Q: A phenylalanine on a helix of human SET domain-containing protein 9 (SETD9) sits amid the side chains of an 85-residue minibinder.

The target is: MPGRLLRGLWQRWRRYKYRFVPWIALNLSHNPRTLRYVPEESKDKVISDEDVLGTLLKVFQALFLNDFNKQSEILSMLPESVKSKYQDLLAVEHQGVKLLENRHQQQSTFKPEEILYKTLGFSVAQATSSLISAGKGVFVTKGLVPKGAVVSMYPGTVYQKYEPIFFQSIGNPFIFRCLDGVLIDGNDKGISKVVYRSCNGRDRLGPLKMSDSTWLTSEIHNPLAVGQYVNNCSNDRAANVCYQEFDVPAVFPIELKQYLPNIAYSYDKQSPLRCVVLVALRDINQGEELFSNYYTIVS

The starting binder is: KVRITIEGSGVDFKALLKISQIIDRAHQIASSLGGEVFIEIRWSGKTFTVKITVEGLSEEDAERFAEQIRKIAEQLGVKVEVTIE

Predicted structure:
């Protein structure tokens, strides 16, 4: 009887303190339970880095080709080795521009969610969570997610360990802590949003964006970039996804970087860009909500 | 374009919260005027510099924005430098 009341007050205190205590101080403690919790057993990867990379390249390539008539300006600024991959499509795009000027070939591109479905056999989107007090969640809206599939990405600005994130951390429940202390700020509002956009503008090469900023908007171009809204599992909601860390390799195609929903806060070329994917732990049916097997400290 | 510069020390938590309010208000006001907002926050030990840049405002909107930010900073007792370029 007294233990239940004390445990309830302790749980309320844990939620309260992280709304007021800066994450920089908590991150320096090296206590994983003071940040978005990542259990030690999660060090094992469910799928290989090659499988993660292959999936991302397949989706990003499909997104790029879907909007190809807008990509020609970007391609004109890139080395011939990159442009040569698209030479046939550049010829078709030039012909398609003529048809658009005639106004009877106003065929729109597919929506990003449709491209995801055509590419991976499923689609996901954020919507009101099935949990009464959880706000937003992420659902399989179409198709079947097979076990081991990359289902989503955790968006946001990436901070190296011990890099100060004081203003960004105030009242921020979307800070994800990687196992090595790298932080990802997945908050799409307030100062976190402005910081991400500022880093994106800093790294832009003319019309070529080095990251996706549309996850901050109502019109998301990378439909995988909704991972910050995946809720934690509970006794009543078994986990069906896990987080898996992935470093973007140097060979990642430059023309596809515009779909990466992550950007490094420091303009430091010494570390690869960290991404976090969500991987299916089992087959997930259409209509199911995604739940992770990691606990967040500020849920 | 309008530039706001704020300097301070991380050891004064109350001052940090006031500066956070200025950052939030600057973002809200600039966005409502259609401005594009950029921010850089640099730390050197326990001190920091916040630089906010707003682009895409008319001359009238830039002056109004700058005046609003100076007024908010004065109300909060925070020293800011606001310039229009």
């Amino acid at each position: 009887m007294p233990g239940r009341l004390l445990r309830g007050l302790w749980q309320r205190w844990r939620r309260y303190k992280y709304r007021f205590v800066p994450w920089i101080a908590l991150n320096l403690s090296h206590n994983p339970r003071t940040l978005r919790y990542v259990p030690e057993e999660s060090k094992d990867k469910v799928i290989s880095d090659e499988d993660v990379l292959g999936t991302l390249l397949k989706v990003f390539q499909a997104l790029f080709l879907n909007d190809f008539n807008k990509q020609s300006e970007i391609l004109s600024m890139l080395p011939e080795s990159v442009k040569s991959k698209y030479q046939d499509l550049l010829a078709v795009e030039h012909q398609g521009v003529k048809l658009l000027e005639n106004r009877h070939q106003q065929q729109s591109t597919f929506k990003p969610e449709e491209i995801l479905y055509k590419t991976l056999g499923f689609s996901v989107a954020q919507a009101t969570s099935s949990l009464i007090s959880a706000g937003k969640g992420v659902f399989v809206t179409k198709g079947l997610v097979p076990k081991g599939a990359v289902v989503s990405m955790y968006p946001g600005t990436v901070y190296q360990k011990y890099e100060p994130i004081f203003f960004q951390s105030i009242g921020n429940p979307f800070i994800f802590r990687c196992l090595d202390g790298v932080l990802i700020d997945g908050n799409d509002k307030g100062i976190s949003k402005v910081v991400y956009r500022s880093c994106n503008g800093r790294d832009r090469l003319g019309p070529l964006k080095m990251s996706d900023s549309t996850w901050l908007t109502s019109e998301i171009h990378n439909p995988l970039a909704v991972g910050q809204y995946v809720n934690n599992c509970s006794n009543d909601r078994a986990a069906n996804v896990c987080y898996q860390e992935f470093d973007v390799p140097a060979v990642f195609p430059i023309e596809l970087k515009q779909y990466l929903p992550n950007i490094a806060y420091s303009y430091d070329k010494q570390s690869p860009l960290r991404c976090v994917v969500l991987v299916a732990l089992r087959d997930i049916n259409q209509g199911e909500e995604l739940f992770s097997n990691y606990y967040t400290i500020v849920s | 374009k309008v530039r706001i510069t704020i300097e301070g020390s991380g050891v004064d938590f109350k001052a940090l919260l006031k500066i956070s309010q200025i950052i939030d208000r600057a973002h809200q006001i600039a966005s409502s005027l259609g401005g594009e907002v950029f921010i850089e926050i640099r730390w050197s030990g326990k001190t920091f510099t916040v630089k906010i840049t707003v682009e895409g405002l008319s001359e009238e909107d830039a002056e109004r924005f700058a005046e609003q930010i100076r007024k908010i900073a004065e109300q909060l007792g925070v020293k800011v430098e606001v310039t229009i370029e």

How do they meet?

A: That residue, target Phe167, lies against the binder's first helix and its second and third strands. The second strand also makes backbone hydrogen bonds to target Ser198 and Tyr265. All structures and outcomes here are computed predictions, not laboratory measurements.

Q: What does the binder mutation Phe38→His do?

A: Phe38, on the second strand, rests against target Ser198. The variant is far inferior to the start by the score. It cannot be placed reliably on the target, so contacts offer no explanation.

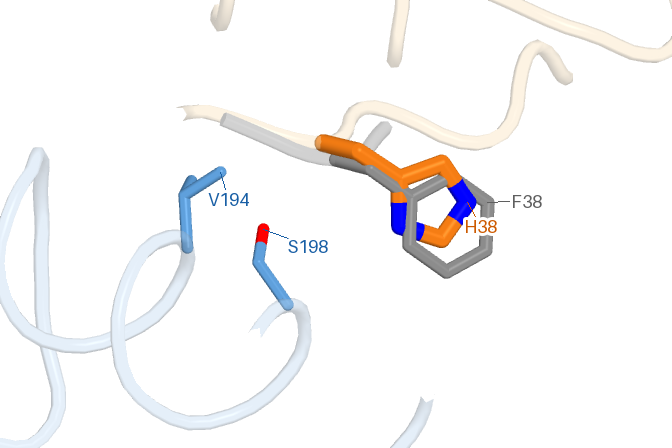
Phe38→His beside target Val194 and Ser198, with the old side chain gray, the new one orange and target residues blue. Only one of the repeated predictions is pictured each time, with dashes for its possible hydrogen bonds; the text goes by what most predictions agree on, which may be fewer bonds.

Q: And Phe48→Leu, on the third strand?

A: Phe48 touches target Phe167. The modelled interface improves, making this the running best. Leucine keeps that contact, while binder Ser20 gains Phe167 and binder His27 reaches target Gly190. Binder Trp43 and Val50 ease away from target Phe166 and Phe167, respectively. A smaller hydrophobic residue may let the helix settle closer.

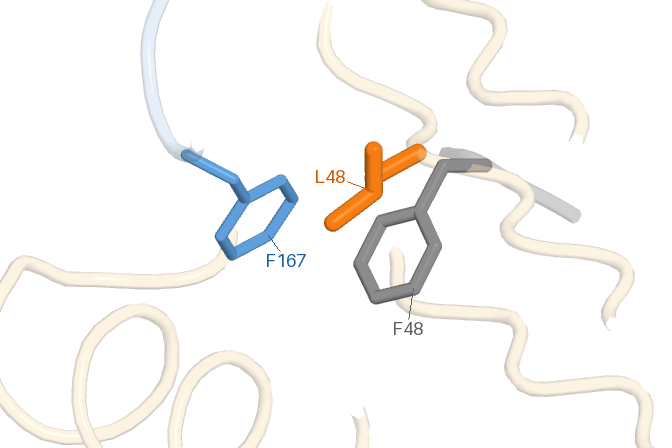
Phe48→Leu with target Phe167.

Q: With Leu48 kept, what about Ser31→Asp?

A: Ser31, on the first helix, has no consistent target partner. Aspartate is predicted to be very harmful, and no dependable binding arrangement emerges. Its poor helix-forming tendency may contribute.

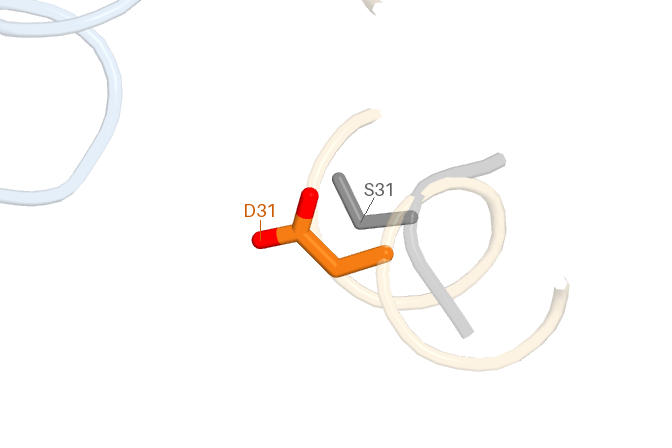
Ser31→Asp, with no target residue near enough to draw.

Q: What about Ser31→Gln?

A: Replacing the same unengaged serine is predicted to be harmless, and the running best stands. Glutamine, which generally suits helices, finds no lasting partner either. Elsewhere, binder Leu17 meets target Phe166, and binder Arg42 nears the similarly charged target Arg202.

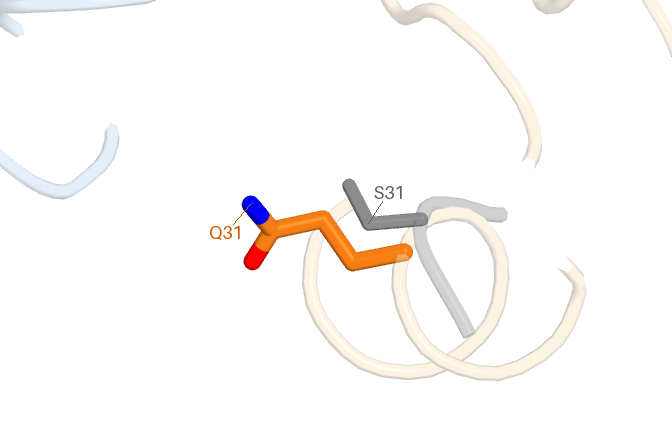
Ser31→Gln, with no target residue in drawing range.

Q: How does Ser20→Met fare?

A: Ser20, on the first helix, lies against target Phe167. The variant is far inferior by the score and has no trustworthy placement. A long side chain may crowd this part of the interface.

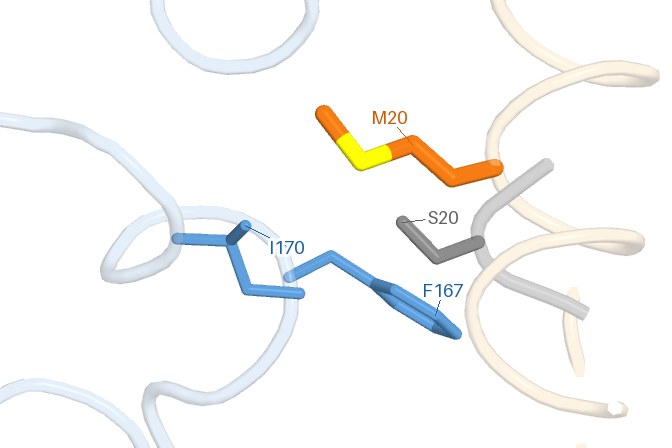
Ser20→Met with target Phe167 and Ile170.

Q: And Ser31→Glu?

A: The starting point is again the serine without a steady contact. This variant is predicted to bind more tightly and becomes the running best. Glu31 forms a salt bridge with target Arg197. Glutamate probably combines the reach that aspartate lacks with the charge that glutamine lacks.

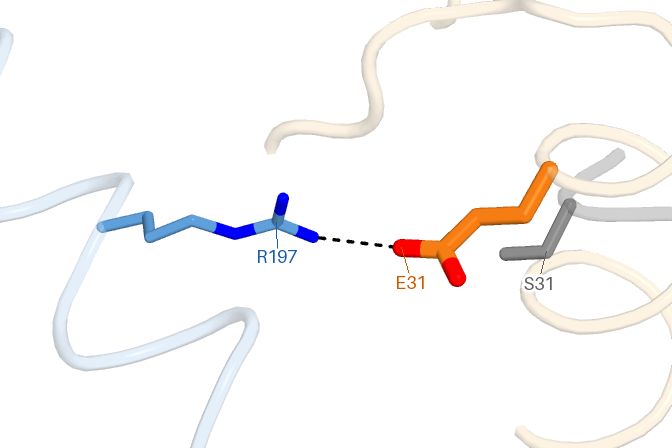
Ser31→Glu with target Arg197.

Q: What follows from Glu31→Val?

A: Glu31 pairs with target Arg197. With valine, the modelled interface deteriorates sharply, so glutamate stays. Val31 has no steady partner, and binder Phe13 and Leu16 leave target Phe166, although binder Trp43 gains it. Losing the salt bridge probably matters, and a beta-branched residue may also unsettle the helix.

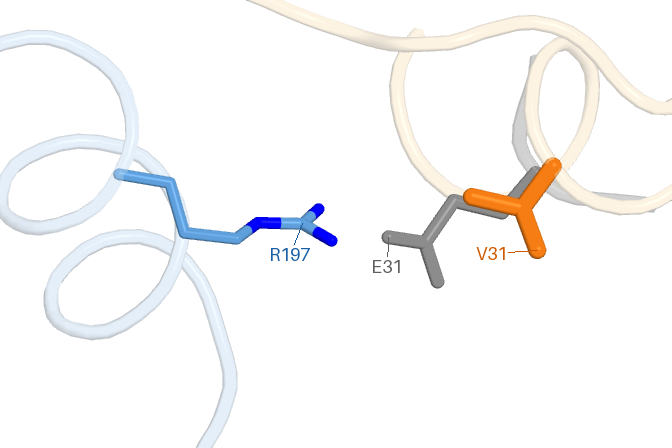
Glu31→Val with target Arg197.

Q: What about Val50→Met, on the third strand?

A: Val50 only grazes target Phe167. The mutation is predicted to be very harmful. There is no reliable complex to inspect, but methionine might overfill the space between the binder's sheet and helix.

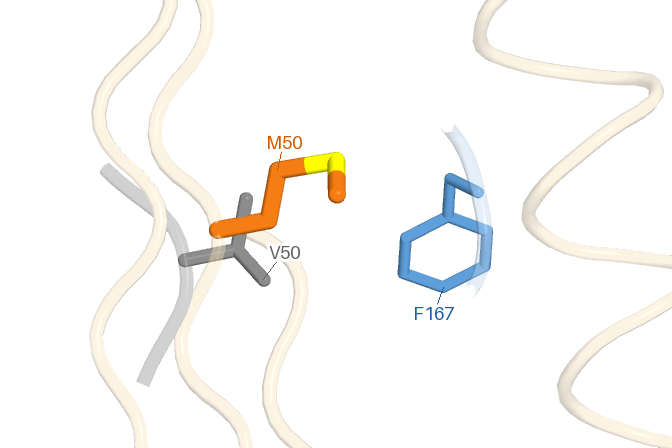
Val50→Met with target Phe167.

Q: How does Ser20→Gln compare?

A: Ser20 contacts target Phe167, and the variant is predicted to bind more weakly. Glutamine keeps Phe167 and adds target Ile170, while binder Phe13 loses target Pro22. As with methionine, extra length may disturb the helix's seating, even though it adds a contact.

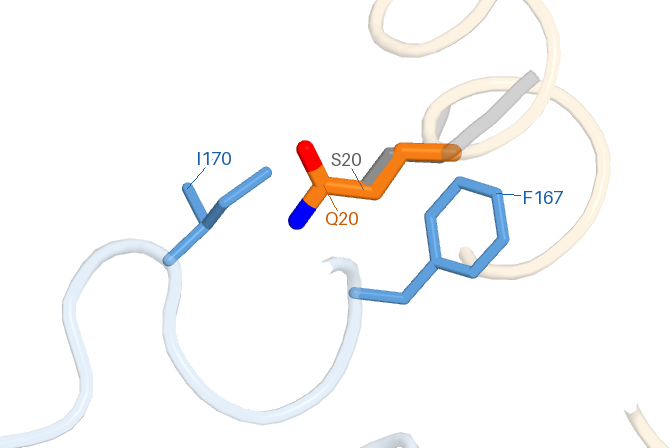
Ser20→Gln with target Phe167 and Ile170.

Q: And Ser20→Glu?

A: This replaces the same serine beside target Phe167 and is inferior by the score. Glu20 forms a salt bridge with target Arg12, while binder Phe13 trades target Pro22 and Phe166 for Trp13 and Tyr16. Binder Leu16 also loses Phe166. The charge pair seems to come at the expense of the original packing.

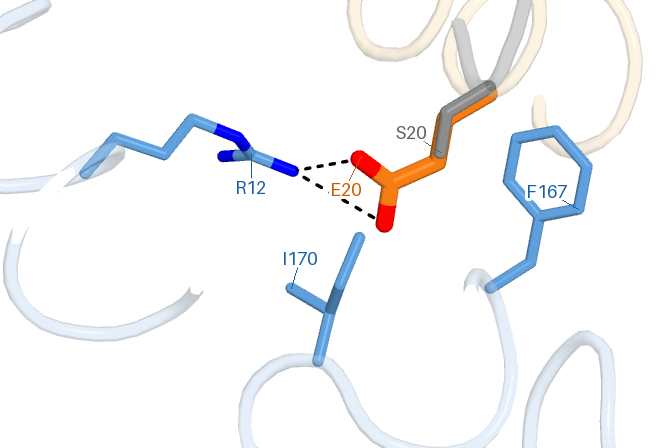
Ser20→Glu with target Arg12, Phe167 and Ile170, the old binder overlaid on the new pose.

Q: What does His27→Ile do?

A: His27, on the first helix, touches target Gly190 and Val194. The modelled interface improves greatly, and this variant becomes the running best. Ile27 nestles against target Ile191 and Val194, and binder Val37 gains a backbone hydrogen bond to target Arg197. An aliphatic side chain likely matches this hydrophobic patch better than a polar ring.

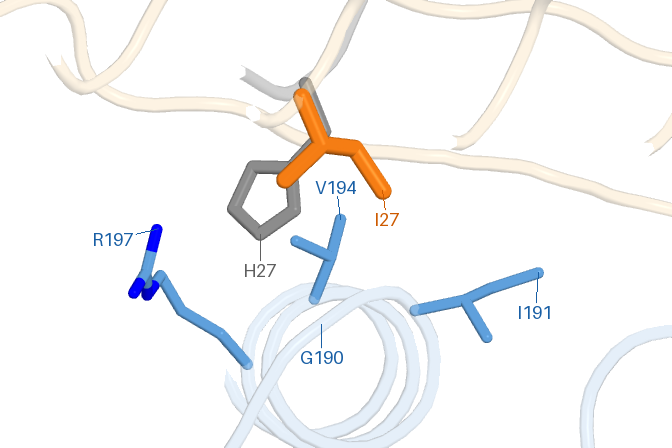
His27→Ile with target Gly190, Ile191, Val194 and Arg197.

Q: With Ile27 in place, what about Ile23→Trp, a helical turn away?

A: Ile23 spans target Phe167 and Ile191. The variant is predicted to bind much more weakly. Tryptophan touches both, and new contacts appear elsewhere, but binder Leu17 loses target Leu26 and the backbone bond from binder Val37 to target Arg197 disappears. The large ring may wedge the surfaces out of alignment.

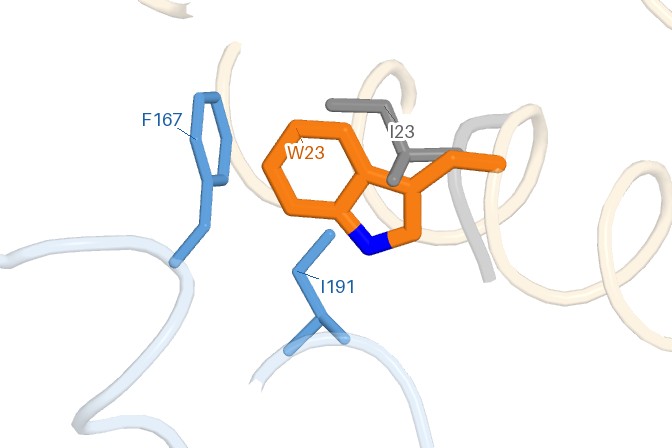
Ile23→Trp with target Phe167 and Ile191.

Q: And Val37→Asp, on the second strand?

A: Val37 leans on target Val194, besides its backbone bond to Arg197. The variant is about level by the score, so valine stays. Aspartate keeps both contacts and adds a salt bridge to Arg197. That gain may be offset as binder Lys46 approaches the positive target Arg14 and binder Leu17 loses target Leu26.

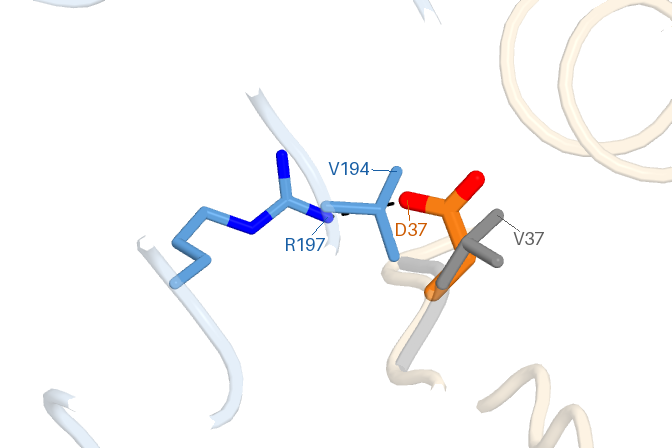
Val37→Asp with target Val194 and Arg197.

Q: What about Val37→Trp?

A: The valine has those same contacts with target Val194 and Arg197. Tryptophan is predicted to be very harmful, leaving the binder's placement uncertain. Since the compact aspartate is tolerated, bulk is the likely problem.

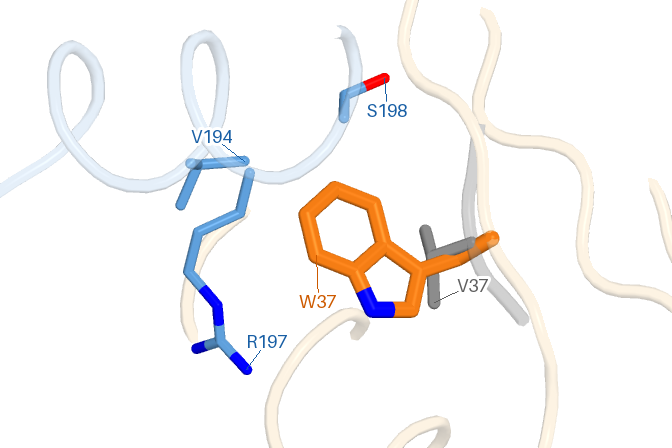
Val37→Trp with target Val194, Arg197 and Ser198, the old binder overlaid on the new pose.

Q: Which design is best overall?

A: The one carrying Phe48→Leu + Ser31→Glu + His27→Ile. It is far superior to the start by the score, and its interface is predicted with confidence.

Its sequence is: KVRITIEGSGVDFKALLKISQIIDRAIQIAESLGGEVFIEIRWSGKTLTVKITVEGLSEEDAERFAEQIRKIAEQLGVKVEVTIE

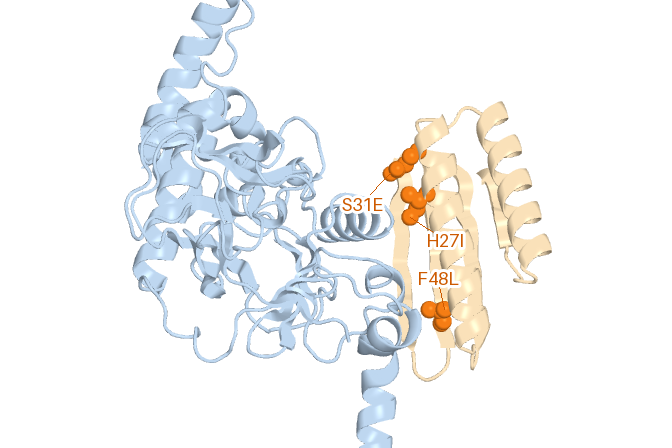
The whole final complex, with the target pale blue, the binder pale orange and side chains that differ from the start as orange spheres.

Q: What does this target want from a binder?

A: The predictions favor a hydrophobic cradle for target Phe167, built from binder Leu16, Ile19, Ile23, Ile41 and Leu48, with a small serine at position 20. Binder Phe13 covers the neighboring target Phe166. Binder Ile27 and Ile39 supply aliphatic packing against target Ile191 and Val194, while the second strand's backbone bonds to target Arg197, Ser198 and Tyr265.

Phenylalanine is favored over histidine at binder position 38. Glutamate is favored at 31, though its salt bridge to target Arg197 is not among the final model's contacts, so that explanation remains tentative.

The predictions disfavor longer side chains at binder position 20, tryptophan at 23 or 37, methionine at 50, and aspartate or valine at 31. They favor keeping the existing snug fit over adding contacts that displace it.